# Editing a nanobody against a gammaproteobacterial lipoprotein

Target, a lipoprotein from Gammaproteobacteria: MKKLLAVCVIGLASFLSGCGDDGIYGSYVNKQYGVKLDVQKDVIKFRDSVFTVKEWDESKKPVYIARTQNKDLGSWTFKIEKVKQGVVYQGAVFEKD

Starting nanobody, numbered sequentially along the chain: QWQLVESGGGLVQAGGSLRLSCTASGFTGSTVNMGWYRQTAGNEREWVAFIDPDGYIVYADSVEGRFTISRDNAKNTVYLQMNSLKPEDTAVYYCAAVRKARALLRIIRYWGQGTPVTVSS

Predicted structure:
Amino acid sequence: MKKLLAVCVIGLASFLSGCGDDGIYGSYVNKQYGVKLDVQKDVIKFRDSVFTVKEWDESKKPVYIARTQNKDLGSWTFKIEKVKQGVVYQGAVFEKD
Amino acid sequence: QWQLVESGGGLVQAGGSLRLSCTASGFTGSTVNMGWYRQTAGNEREWVAFIDPDGYIVYADSVEGRFTISRDNAKNTVYLQMNSLKPEDTAVYYCAAVRKARALLRIIRYWGQGTPVTVSS
Repeated sequence: MKKLLAVCVIGLASFLSGCGDDGIYGSYVNKQYGVKLDVQKDVIKFRDSVFTVKEWDESKKPVYIARTQNKDLGSWTFKIEKVKQGVVYQGAVFEKD
Repeated sequence: QWQLVESGGGLVQAGGSLRLSCTASGFTGSTVNMGWYRQTAGNEREWVAFIDPDGYIVYADSVEGRFTISRDNAKNTVYLQMNSLKPEDTAVYYCAAVRKARALLRIIRYWGQGTPVTVSS
């Protein structure tokens, strides 16, 4: 049996959507400034702030758009591009941690 | 240099309406998050309504359904239409602009001077 080909098909939604929803979820760090970016389905943490995700727009991959709410900033839109090393946000590379 | 000028505050009876305006200068307001905060004596500023560059809008629960934020890009101006005002809406209302700064990947807020709103019983 092709066990290696089943990695994307293993019955967890994250693997089936590894080319989609779960492909961007993870913890990332910008090494230049030591800034962390934690991306989850329902929450994004950036620096010391927590952003509740209201919707994902995944129609423009490899760019993922999260529309969020934060208690201090109100509305905040994250445009995050998936790249080989991790993600790009604000023109800066955040490597997978 | 970035400036925000609010207007439209004043005294109004409960149940009444006011329209606040915030005109931006030194930058294009439609390229950043813009919105409104309010502050009562002895408390921290709390956000009220925001509109982002894509036109996505969010309201605080306490004002949703009564307040409407809008933008006029030709005038570089953001508005807050406040309907069905209550005494608890009494506050100084501040226009704010929020941008991303490449240095240290920071988020920077700019404030107007504030416009007082008093809602009497």

All structures and binding changes described here are computational predictions, not experimental observations.

## CDR3 and the CDR2 edge

The first trial changes the binder's Lys100 and Leu105, both in CDR3, to Asn. Predicted binding trails that of the starting design, our initial baseline. Lys100 originally rests against target Trp76 and Gln90, while Leu105 nestles among target residues including Tyr33, Val35 and Phe94. Short, polar Asn may cover these surfaces poorly, but the variant cannot be placed reliably.

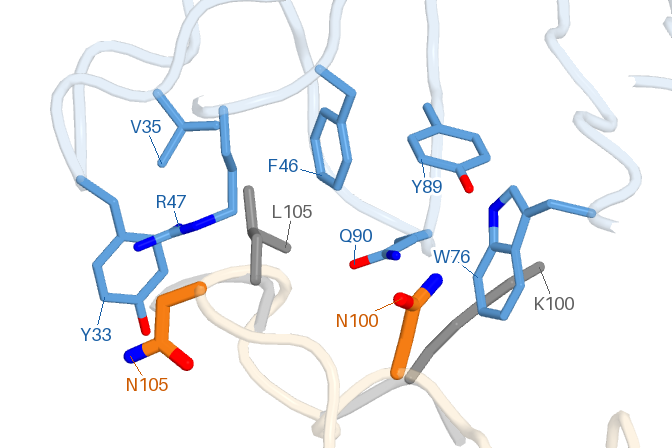
Lys100 and Leu105 to Asn, overlaid on the baseline pose near target Tyr33 and Trp76, with old side chains gray, new ones orange and target residues blue. These views use one predicted model apiece and draw its polar contacts as dashes; the text follows the consensus of the predictions, so the two can differ.

With Tyr56 to Leu in CDR2 and Leu105 to Met, the binder is predicted to underperform the baseline. Tyr56 normally lies against target Arg67 and Ser75. Both replacements are hydrophobic, so shape may matter, though the new geometry is uncertain.

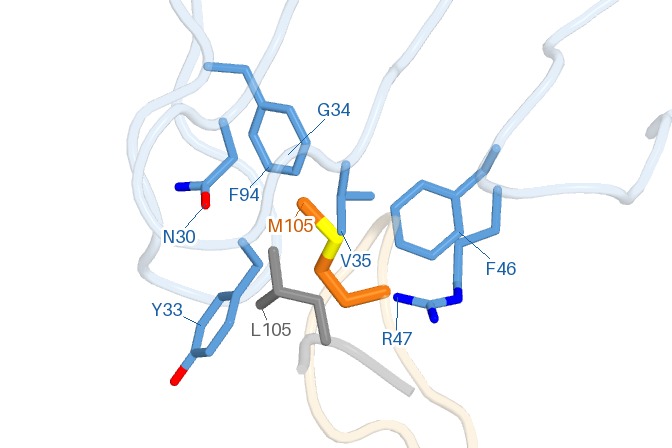
Leu105 to Met, overlaid on the baseline pose near target Tyr33, Val35 and Phe94.

For modelled binding, Val58 to Thr in CDR2 with Leu105 to Tyr is detrimental. Val58 touches target Gln69 and Ser75 in the baseline. Thr adds polarity there and Tyr adds bulk at 105, but no dependable structure shows which matters.

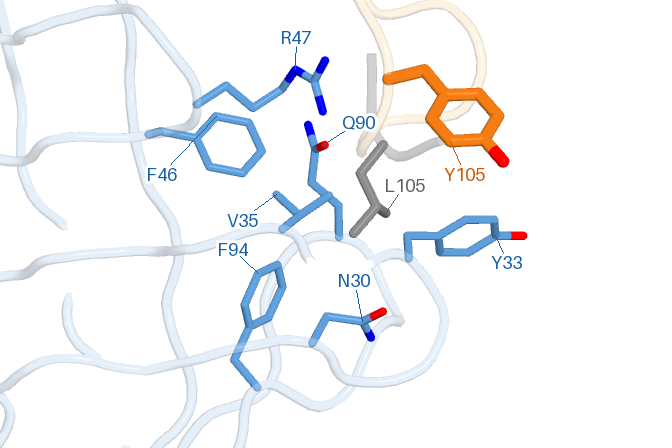
Leu105 to Tyr, with target Tyr33, Val35 and Phe94.

I'd call Arg99 to Lys with Leu105 to Lys a heavy loser for predicted binding. Arg99, in CDR3, only grazes target Trp76, and Lys preserves its charge. Putting a charge into the largely nonpolar surroundings of 105 seems the likelier cost, although the pose is unresolved.

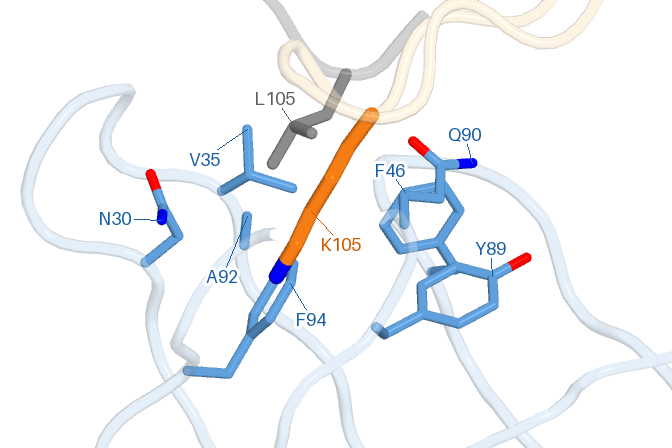
Leu105 to Lys, overlaid on the baseline pose near target Val35, Phe46 and Phe94.

Computed binding with Tyr56 to Leu alone falls short of the baseline. This edit could therefore explain the earlier loss alongside Met105. Branched Leu may fit beside target Arg67 less comfortably than a flat ring, but its placement is unknown.

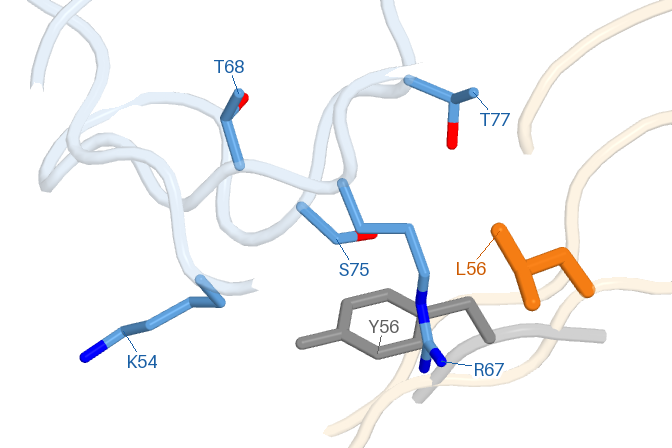
Tyr56 to Leu, with target Arg67 and Ser75.

With Lys100 to Phe in place, the binder is predicted to outbind the baseline by a wide margin. Phe keeps the contacts with target Trp76 and Gln90 and adds Phe46 and Tyr89, while binder Leu105 loses touch with Gln90. A nonpolar ring probably suits this aromatic cluster better than a flexible, charged chain. This variant becomes the baseline.

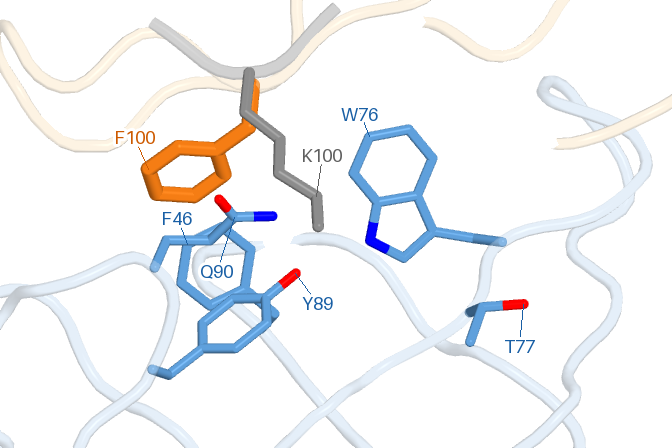
Lys100 to Phe, with target Phe46, Trp76, Tyr89 and Gln90.

## Around the rim of the interface

As far as predicted binding goes, Asp54 to Glu in CDR2 with Ala103 to Phe in CDR3 is strongly detrimental. Asp54 forms salt bridges with target Arg67 and Lys79, whereas the longer Glu retains only Lys79. Either side chain at 103 merely brushes target Tyr33. The lost bridge is a plausible cause, though the edits are not separated.

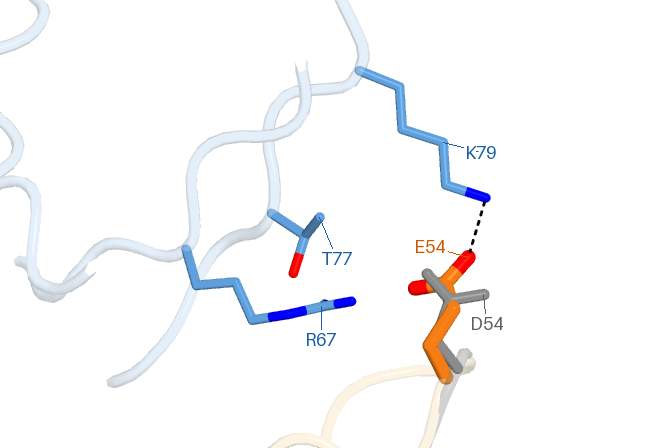
Asp54 to Glu, with target Arg67, Thr77 and Lys79.

I'd call Arg99 to Gly neutral for modelled binding. Both residues make only glancing contact with target Trp76, so the long side chain apparently contributes little. The baseline keeps Arg99.

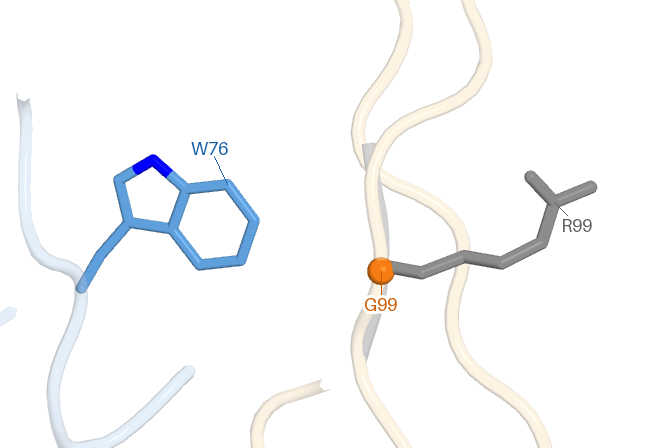
Arg99 to Gly, with target Trp76.

Predicted binding with Gly29 to Val in CDR1 and Ala101 to Asn in CDR3 surpasses that of the baseline. Neither position steadily touches the target before or after, so direct contacts do not explain the gain. Elsewhere, binder Phe50 meets target Ser75 and binder Arg102 hydrogen-bonds to target Gln90, while binder Leu104 and Leu105 lose packing against target Tyr33 and Phe94, respectively. The loops may be settling differently. Both edits carry forward.

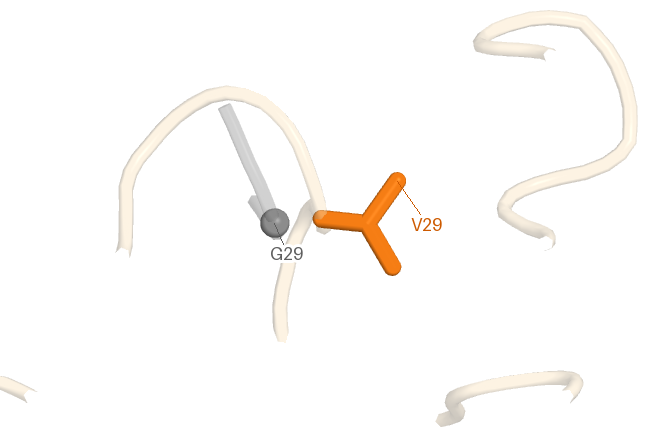
Gly29 to Val, with no target residue close enough to draw.

## CDR2 and the strands around target Arg67 and Trp76

With Tyr56 to Asn and Ile107 to Phe, the binder is expected to match the baseline. In CDR3, Phe107 adds target Phe46 to existing contacts with Phe51, Leu73 and Trp76. However, Asn56 scarcely reaches target Arg67, and binder Asp52 and Asp54 lose their salt bridges to it. Gains and losses may cancel, and neither edit is kept.

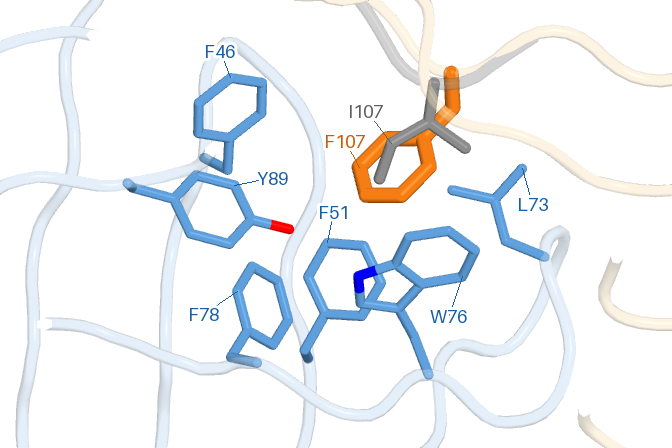
Ile107 to Phe, with target Phe46, Phe51, Leu73 and Trp76.

For computed binding, Asp54 to Glu with Tyr56 to Arg is detrimental. Glu54 makes neither of Asp's salt bridges, Arg56 brings positive charge against target Arg67, and binder Asp52 loses its hydrogen bond to target Thr77. Lost attraction and added repulsion could both contribute.

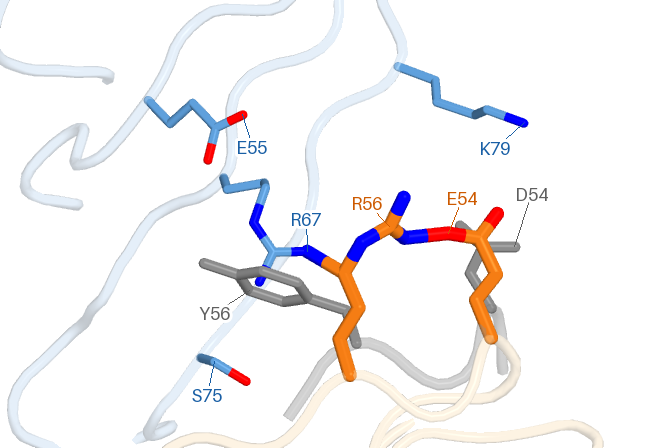
Asp54 to Glu and Tyr56 to Arg, with target Arg67 and Lys79.

I'd call Tyr56 to Gly neutral for predicted binding, and the baseline stands. Contact between position 56 and target Arg67 disappears, as do binder Asp54's bridge to Arg67 and binder Asp52's bond to target Thr77. These losses leave the tie unexplained. The ring seems dispensable here, so Leu's earlier cost may reflect its own awkward fit.

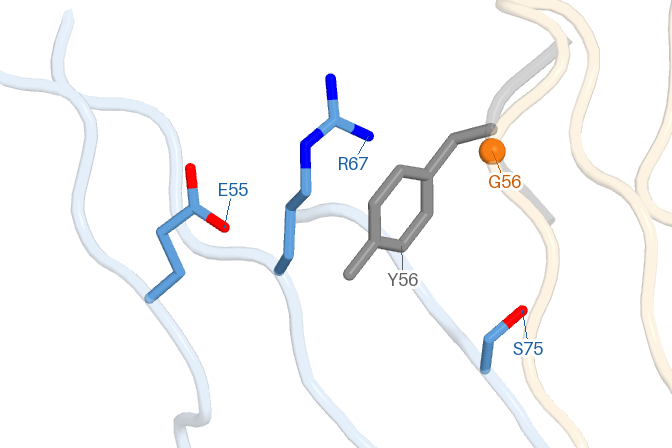
Tyr56 to Gly, with target Glu55, Arg67 and Ser75.

Modelled binding with Asp52 to Glu and Arg99 to Thr exceeds that of the baseline. Glu52 preserves the salt bridge to target Arg67 and the hydrogen bond to Thr77, and now also bonds to and rests against Ser75. Thr99, like Arg, just skims target Trp76. Binder Arg102 gains a bond to the backbone of target Gln90, while binder Asp54 loses its bridge to target Lys79. Glu's longer reach is a plausible but unisolated explanation. Both edits enter the baseline.

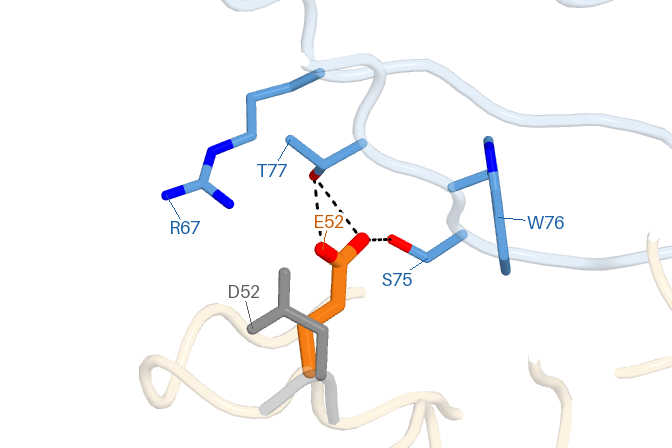
Asp52 to Glu, with target Arg67, Ser75 and Thr77.

## CDR2 and the CDR3 tip

With Phe50 to Ile and Arg102 to Glu, the binder is predicted to roughly equal the baseline. Phe50 spans target Leu73, Gly74 and Ser75, but Ile reaches only Gly74. Glu102 gives up the hydrogen bonds to target Gln90, and the binder's framework Trp47 trades its bonds to the target backbone for contact with Leu73. The contacts do not explain why this costs so little. Neither edit is retained.

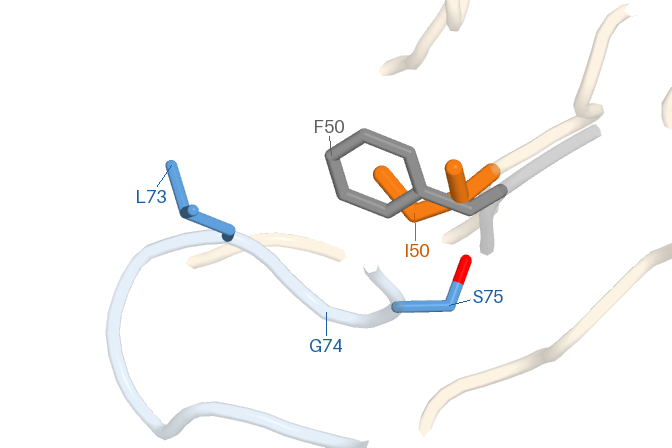
Phe50 to Ile, with target Leu73, Gly74 and Ser75.

As far as modelled binding goes, Glu52 to Asp with Arg106 to Pro is severely detrimental. In the baseline, Glu52 bonds to target Ser75, and Arg106 lies against target Arg47 despite their like charges. The variant has no reliable pose. Since earlier baselines accommodate Asp52, Pro may add to the damage by distorting CDR3, whose neighbouring backbone bonds to target Arg47.

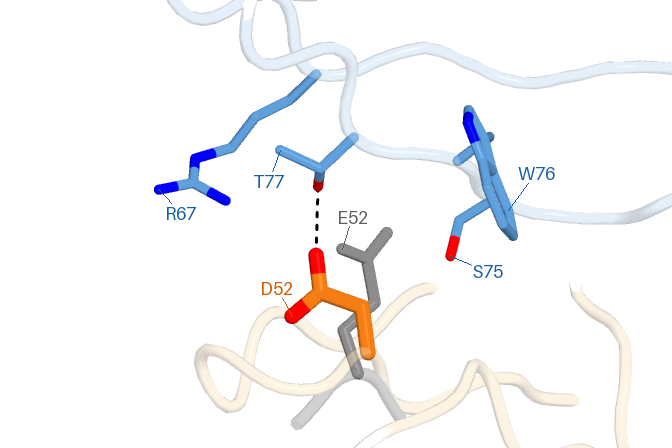
Glu52 to Asp, with target Arg67, Ser75 and Thr77.

I'd call Leu105 to Gln with Arg109 to Lys neutral for computed binding. Gln105 retains target Tyr33 and the backbone bond to Arg47, but lets go of Asn30, Val35 and Ala92. Lys109, also in CDR3, stays against target Leu73 but lacks Arg's bond to the backbone of Asp72. Position 105 can apparently tolerate a polar residue in this setting, so polarity alone is an incomplete explanation for the early losses. The baseline stays.

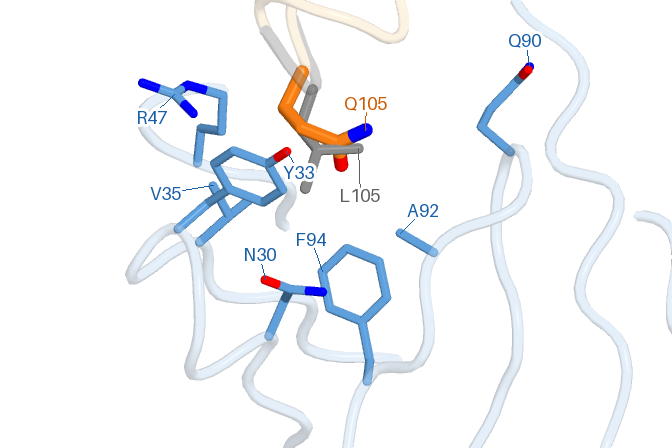
Leu105 to Gln, with target Tyr33, Val35 and Arg47.

## The whole interface

The best design carries Gly29 to Val, Asp52 to Glu, Arg99 to Thr, Lys100 to Phe and Ala101 to Asn, and is predicted to bind far better than the start.

Its sequence: QWQLVESGGGLVQAGGSLRLSCTASGFTVSTVNMGWYRQTAGNEREWVAFIEPDGYIVYADSVEGRFTISRDNAKNTVYLQMNSLKPEDTAVYYCAAVTFNRALLRIIRYWGQGTPVTVSS

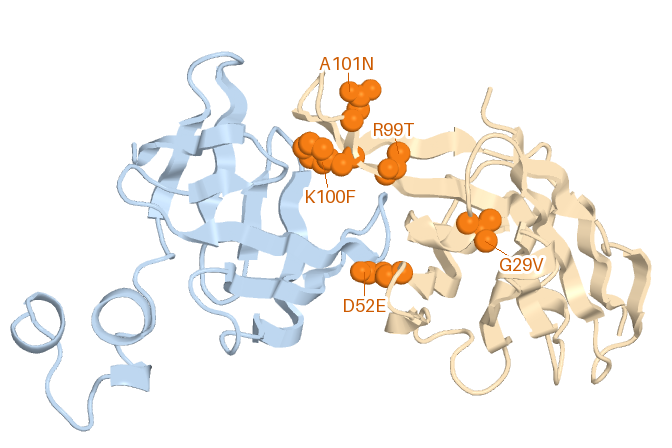
The final complex, with the target pale blue, the binder pale orange and side chains that differ from the start as orange spheres.

The predictions most clearly favor an aromatic ring at binder position 100, facing target Phe46, Trp76 and Tyr89, with hydrophobic residues at 98 and 107 alongside. Opposite target Arg67, they favor acids of particular lengths, Glu at 52 and Asp at 54, though that evidence comes from paired edits. Binder Asn33, Tyr37 and Trp47 bond to the target backbone and remain untested.

Leu is the best-supported choice at binder position 105, with Gln tolerated, while 99 accepts varied side chains. The predictions disfavor Leu at 56 and, less certainly because other edits accompany them, Glu at 54, Arg at 56, Pro at 106, and Asn, Met, Tyr or especially Lys at 105.